# Tuning a minibinder against TsaE

The target is the tRNA threonylcarbamoyladenosine biosynthesis protein TsaE from a Saprospiraceae bacterium.

Target sequence: MIKAHQTYLVEDLDQLASVALKLAKDIEHPLILFIGELGAGKTTIIKELIKLDGSEDSGSSPSFSIINEYKTGSCKSFHLDLYRLNTAEEAFQLGIEEIIYSGDKCYVEWPQIIMDYIDEPFHIIRIELIENNKRKISIV

Starting minibinder, 63 residues: MTKKEQILQEIDQLFDDFYEYAEAFFDAKDRGEASQSDVNAYEDYEMVFLAHVRYKLKLLKKL

The two are predicted to dock like this:
């Protein structure tokens, strides 16, 4: 069952952490796809969500890793960044399919190459830059 | 209610919710009141809707 579509207006970058709290309440499925242009705030929101998942590791690796794993108590959360990948085949060869279907929280930046292959419920969080450095953030 | 009946009812609800959303979106679009952001939101909702229906159908096949 899909929850009602939610939209949040964010006045500036400083409010991204507070909107993560609202998004966390909306999330019902472990797979969350992030859509937004470079610099919109995807990574910032994901880091806040991973903190809310219970990560004791700061998780702020400057690494350009495609797959980042965080301990969240007795569980795990994953942060995937598919920006550099060109095909779903490349993602599957890296083992991303196993992560997506693991049931662990999985936040995916630049998910377009895999979206047609997902066979589980998921959310889409879209971050759109609008006038005056504001963001319109939606979740379905 | 049986498990099969529950899943079928959930599918019906997914369609009802989607039709309600789509009607509102296209009414706004016909009035020239749908922004690009509104178009993006509709496409996102449609994608999530289709995935959830497919998942529910998968559950029915396992019964």
């Amino acid at each position: 069952m899909i929850k009602a579509h939610q939209t949040y207006l964010v006045e500036d970058l400083d409010q991204l952490a507070s909107v993560a709290l609202k998004l966390a309440k909306d999330i019902e499925h472990p797979l969350i796809l992030f859509i937004g242009e470079l610099g919109a705030g995807k990574t910032t929101i994901i880091k806040e969500l991973i903190k809310l998942d219970g990560s004791e590791d700061s998780g702020s690796s400057p690494s350009f890793s495609i797959i980042n794993e965080y301990k969240t108590g007795s569980c795990k959360s994953f942060h995937l960044d598919l920006y550099r990948l060109n095909t779903a085949e490349e993602a599957f060869q890296l083992g991303i399919e196993e992560i997506i279907y693991s049931g662990d929280k999985c936040y995916v930046e630049w998910p377009q190459i895999i979206m047609d292959y997902i066979d589980e419920p998921f959310h889409i969080i879209r971050i759109e830059l609008i006038e005056n450095n504001k963001r319109k953030i939606s979740i379905v | 209610m049986t498990k099969k009946e529950q899943i079928l009812q959930e599918i019906d609800q997914l369609f009802d919710d989607f039709y309600e959303y789509a009607e509102a979106f296209f009414d706004a679009k016909d009035r020239g009141e749908a922004s690009q952001s509104d178009v993006n939101a509709y496409e996102d909702y449609e994608m999530v809707f289709l995935a959830h229906v497919r998942y529910k159908l998968k559950l029915l096949k396992k019964l």

All structures and binding outcomes described here come from computational prediction, not from measurement.

## Round 1: S37D/Y55W

The S37D/Y55W pair is predicted to diminish binding sharply. On the starting binder's second helix, S37 hydrogen bonds to target E128 and K136, while Y55 rests against target E120 and P121. Aspartate could repel E128 and tryptophan may be too bulky, but the variant cannot be placed reliably on the target, so both ideas are guesses.

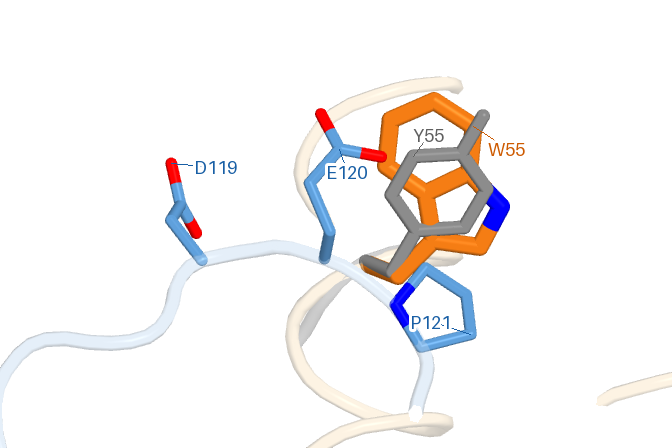
Y55W overlaid on the earlier pose near target D119, E120 and P121, with the old side chain gray, the new one orange and target residues blue. In every panel, a dashed line is a polar contact in that particular model; the text follows the consensus of the predictions, so the two can differ.

## Round 2: Y45M/Y55L

With Y45M/Y55L, predicted affinity falls far below that of the start, and no dependable binding pose emerges. Binder Y45 normally lies against target I2 and V140, and Y55 against E120 and P121. Both replacements are hydrophobic, which suggests that the shape of at least one aromatic ring matters.

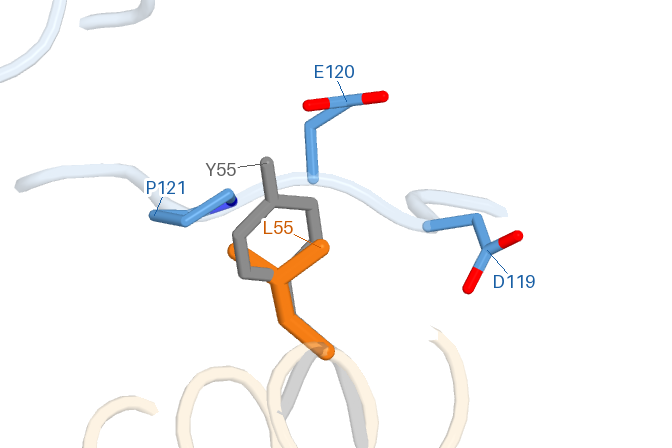
Y55L overlaid on the earlier pose, beside target D119, E120 and P121.

## Round 3: L14A/A51E

L14A/A51E is predicted to destabilize the complex severely, leaving its arrangement uncertain. Alanine shortens the first-helix side chain that reaches target M1 and I2. Binder A51 sits against target F122, where glutamate would add bulk and bring a negative charge near the acidic D119 and E120.

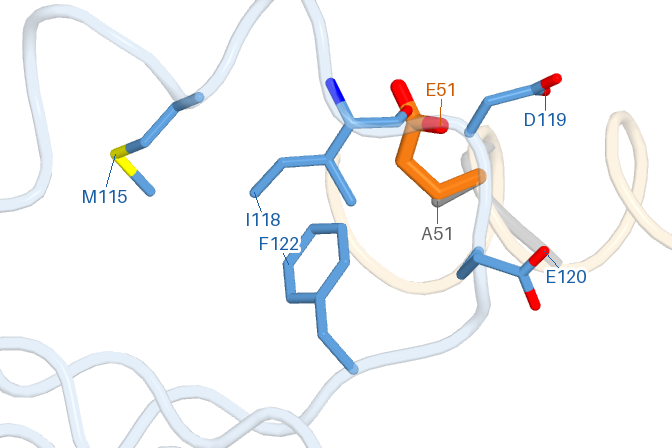
A51E overlaid on the earlier pose, among target I118, D119, E120 and F122.

## Round 4: M47I/K56R

Predicted binding is greatly reduced by M47I/K56R. In the starting design, M47 nestles among target M115, F122 and I124, while K56 has no consistent partner. Branched isoleucine may fit that patch less well than flexible methionine, though there is no trustworthy pose to check this against.

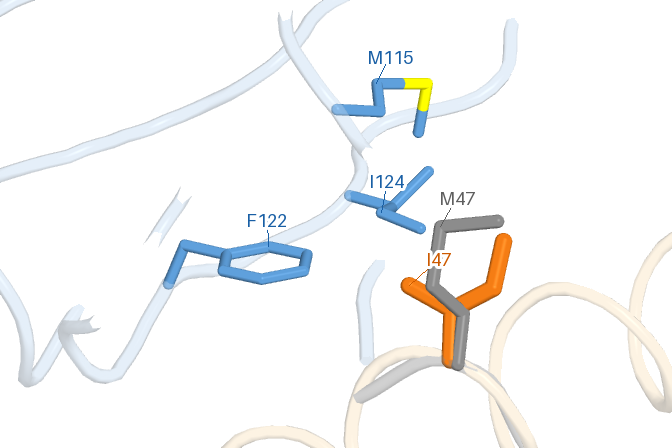
M47I overlaid on the earlier pose, with target M115, F122 and I124.

## Round 5: L14S/D38E

Combining L14S with D38E lowers predicted affinity steeply, so the start remains the best design so far. The variant's placement is unclear. Binder D38 has no regular target contact to lose, so suspicion falls on trading L14 for a small polar residue beside the hydrophobic M1 and I2 of the target.

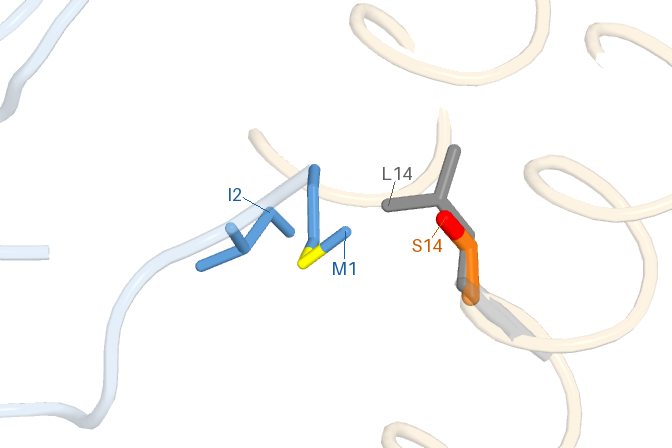
L14S overlaid on the earlier pose, next to target M1 and I2.

## Round 6: A51G/K58R

A51G/K58R is predicted to boost binding substantially, and both substitutions carry forward. Binder K58 forms a salt bridge with target D119. Arginine keeps it, adds another to E120 and hydrogen bonds to the D119 backbone, as its broad guanidinium group can serve several partners at once.

At binder position 51, alanine's contact with F122 gives way to glycine skimming the target loop from I118 to F122. Removing the methyl group may let the helix settle closer. Elsewhere, binder R54 gains a hydrogen bond to the target I118 backbone, the A41 backbone bonds to target H5, and Y45 also meets H5, although L14 loses touch with M1. The two substitutions arrive together, so neither can claim the gain alone.

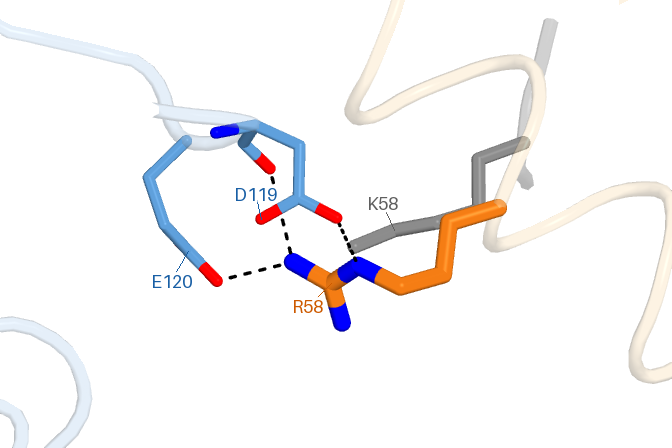
K58R with target D119 and E120.

## Round 7: Y21F/N40Q

Against the new best design so far, Y21F/N40Q strongly reduces predicted binding. Binder position 21 grazes target H5 with either ring. Q40 still lies against target R126 but lacks the hydrogen bond from N40 to E128, perhaps because its amide reaches too far. Binder S37 also loses its bond to E128, and H5 loses both the A41 backbone bond and the Y45 contact.

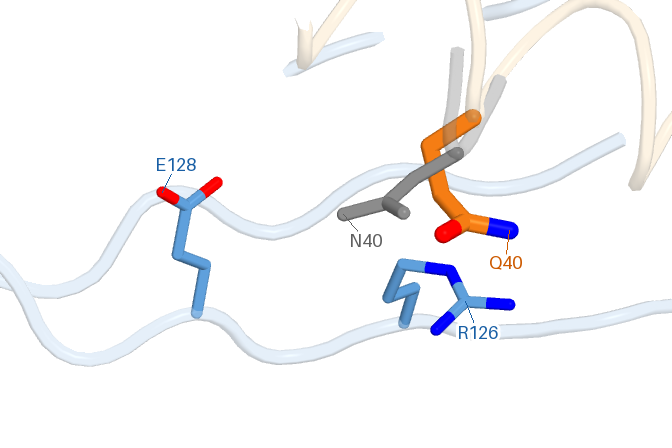
N40Q with target R126 and E128.

## Round 8: A41R/Y45F

Predicted affinity decreases markedly with A41R/Y45F. Binder R41 still touches target H5, but the backbone hydrogen bond is gone and its positive charge sits near target K136. F45 keeps target I2 while losing H5, and binder V48 parts from I2. Charge repulsion and looser packing could both contribute.

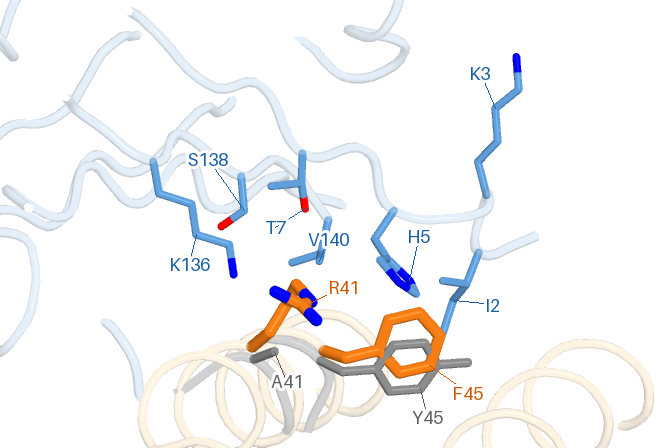
A41R/Y45F with target residues including I2, H5, K136 and V140.

## Round 9: L14S/D44E

The L14S/D44E variant is predicted to bind far more weakly, and it settles into no convincing pose. Binder D44 ordinarily touches target I124 and forms a salt bridge with R126, a geometry that longer glutamate might spoil. However, L14S again removes the leucine facing target I2, so the effect of D44E itself is unknown.

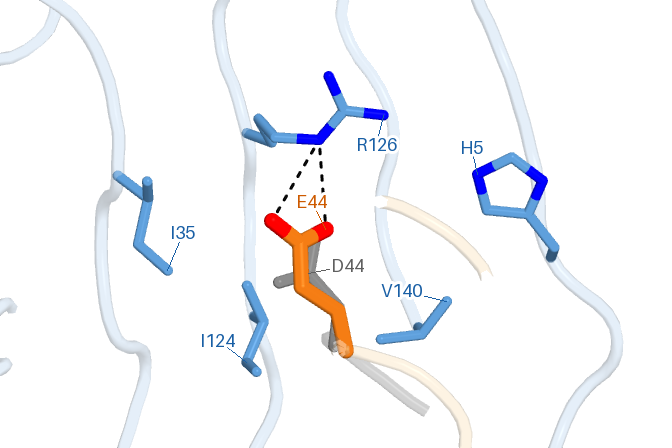
D44E with target residues including I124 and R126.

## Round 10: D17W/M47R

D17W/M47R is predicted to destabilize the complex considerably. Binder position 17 swaps a faint contact with target M1 for tryptophan against K3. Like M47, R47 touches target M115, and it forms a salt bridge with D116, but binder R54 loses its bond to the target I118 backbone. The new ion pair may not repay the cost of putting a charge beside a hydrophobic patch.

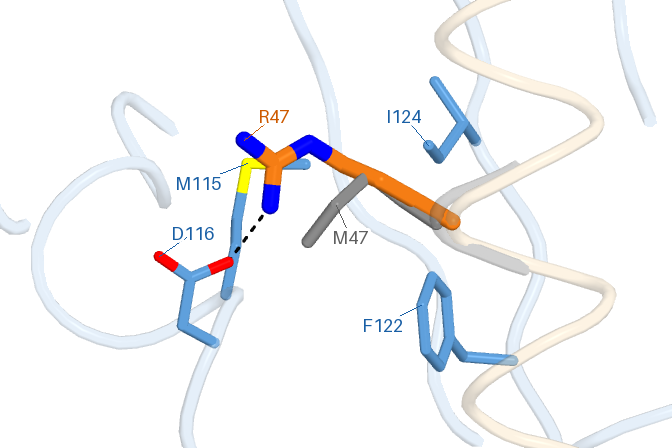
M47R among target M115, D116, F122 and I124.

## Round 11: Y21F/N40E

Predicted binding is reduced with Y21F/N40E. Binder F21 loses tyrosine's light contact with target H5. E40 stays against target R126, but a hydrogen bond to E128 is replaced by neighboring negative charges, and binder S37 loses its E128 bond too. A new contact between binder F49 and target I2 apparently does not compensate.

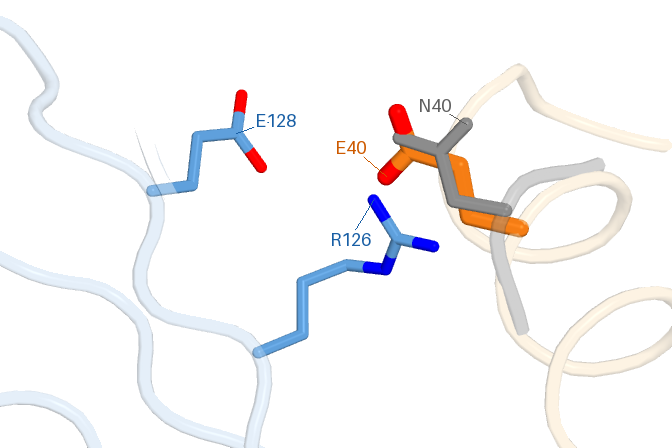
N40E beside target R126 and E128.

## Round 12: M47F/R54E

M47F/R54E brings a large drop in predicted affinity, with the binder's position left in doubt. Rigid phenylalanine may not fit where M47 meets target M115 and D116. Glutamate at binder position 54 cannot donate arginine's hydrogen bond to the target I118 backbone, and it would face acidic D119.

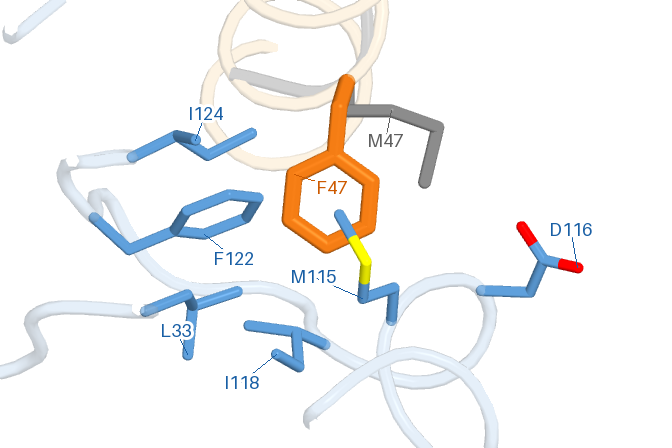
M47F overlaid on the earlier pose, near target M115, D116, F122 and I124.

## Round 13: L14F/A41K

Together, L14F and A41K are predicted to diminish binding greatly. Despite its size, binder F14 fails to keep leucine's contact with target I2. K41 leaves target H5 and hydrogen bonds to the L129 backbone instead. Binder S37, V48 and R54 lose their links to target K136, I2 and I118, respectively, suggesting that the whole binder shifts.

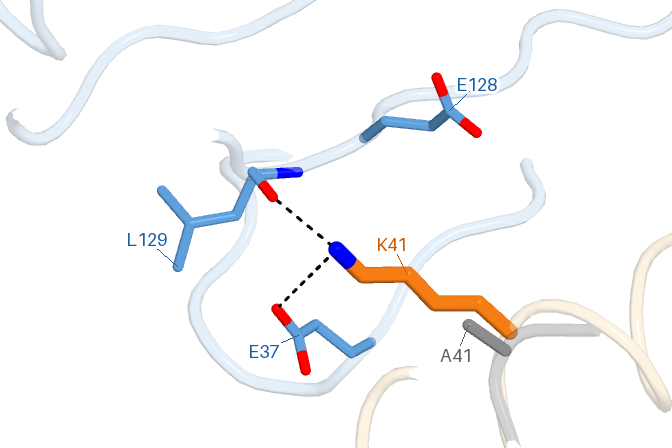
A41K near target E37, E128 and L129, with the old binder overlaid on the new pose.

## Round 14: N40E/R58Y

With N40E/R58Y, the modelled complex is much less stable. Binder E40 again puts its charge near target E128, and S37 again loses its bond there. Y58 keeps none of arginine's interactions with target D119 and E120. A backbone hydrogen bond appears between binder G51 and target E120, but seems too little to offset these losses.

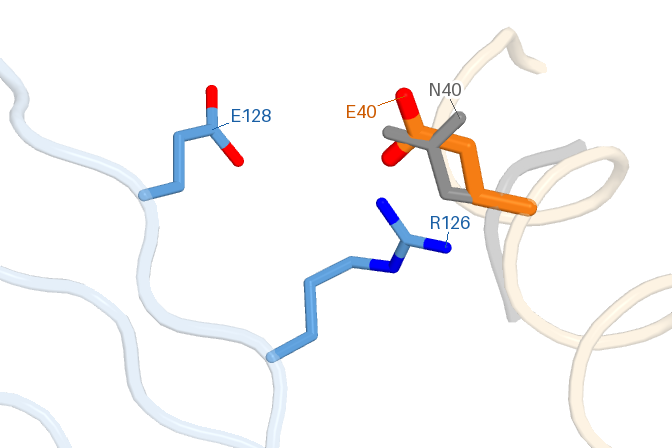
N40E with target R126 and E128.

## Round 15: F18M/K56R

Predicted binding is improved by F18M/K56R, and both join A51G/K58R in the best design so far. The contacts do not explain the gain. Binder position 18 has no lasting target contact before or after, and R56 only brushes target M1. Since K56R is tolerated here, M47I looks the likelier problem in round 4, although the surrounding sequence differs.

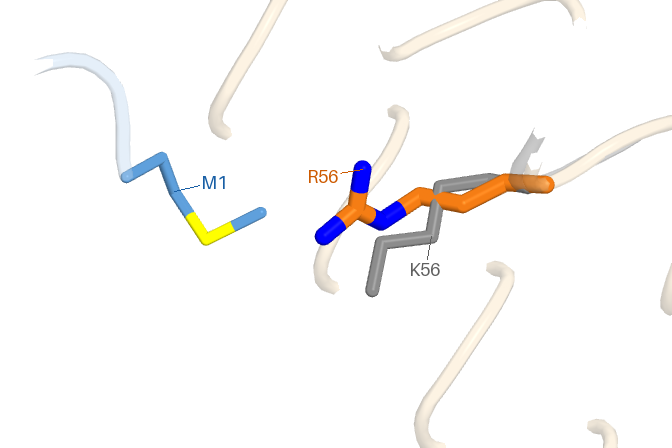
K56R near target M1.

## Round 16: H52Y/R58N

Adding H52Y/R58N to that design cuts predicted affinity sharply. Binder Y52 retains histidine's contacts with target I2 and P121, reaches M1 and hydrogen bonds to H29. N58 hydrogen bonds to target D119 but gives up the salt bridges to D119 and E120. Losing the charge plausibly outweighs the added contacts, though H52Y is not tested alone.

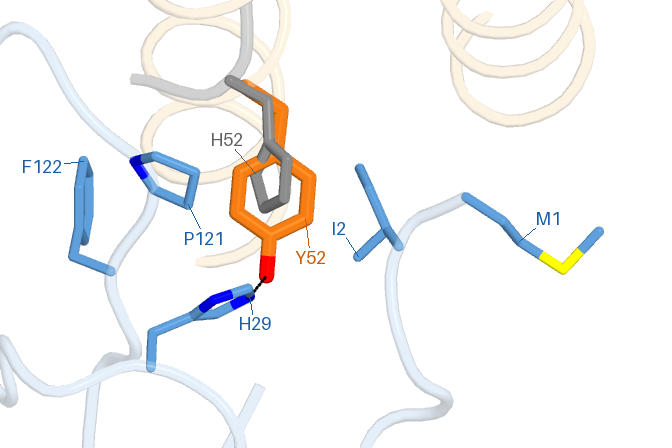
H52Y among target M1, I2, H29, P121 and F122.

## Round 17: G51S/R56E

G51S/R56E is predicted to destabilize the complex heavily. Binder S51 touches target F122 and hydrogen bonds to the I118 and E120 backbones, while E56 loses the slight contact with M1. Binder H52 also parts from target I2, and R54 loses a bond to the target D116 backbone. Even serine may crowd the loop, or the charge reversal may be unfavorable near this acidic surface.

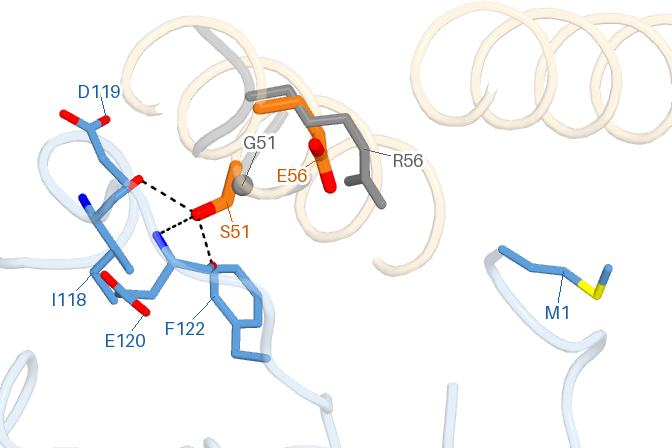
G51S/R56E with target M1, I118, D119, E120 and F122.

## The final design: F18M/A51G/K56R/K58R

The best design overall comes from round 15, with predicted binding far stronger than at the start and a confidently modelled interface.

Final sequence: MTKKEQILQEIDQLFDDMYEYAEAFFDAKDRGEASQSDVNAYEDYEMVFLGHVRYRLRLLKKL

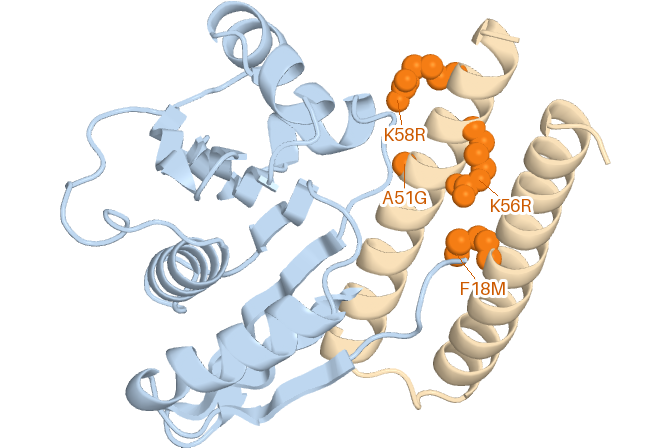
The final complex, with the target pale blue, the binder pale orange and side chains that differ from the start as orange spheres.

## What TsaE wants from a binder

The predictions favor a helix with a hydrophobic middle and polar ends, though paired substitutions make each individual preference an inference. In the middle, binder Y45, V48 and H52 together cover target I2, P121, F122, I124 and V140, while flexible M47 meets M115. From the first helix, L14 covers target M1 and I2. Variants with smaller or aromatic residues at 14, or branched, aromatic or charged ones at 47, all have weaker predicted binding.

At the target's acidic D119 and E120 loop, the favored binder offers arginine at 54 and 58, tyrosine at 55 and glycine at 51. At the other end, short polar side chains are preferred: S37 and N40 for target E128, and D44 for R126, with small A41 beside H5.

The predictions argue against acidic residues facing E128 or the acidic loop, long positive side chains at binder position 41, and removing the charge at 58. New hydrogen bonds and salt bridges repeatedly fail to raise predicted affinity when established contacts are lost along the way.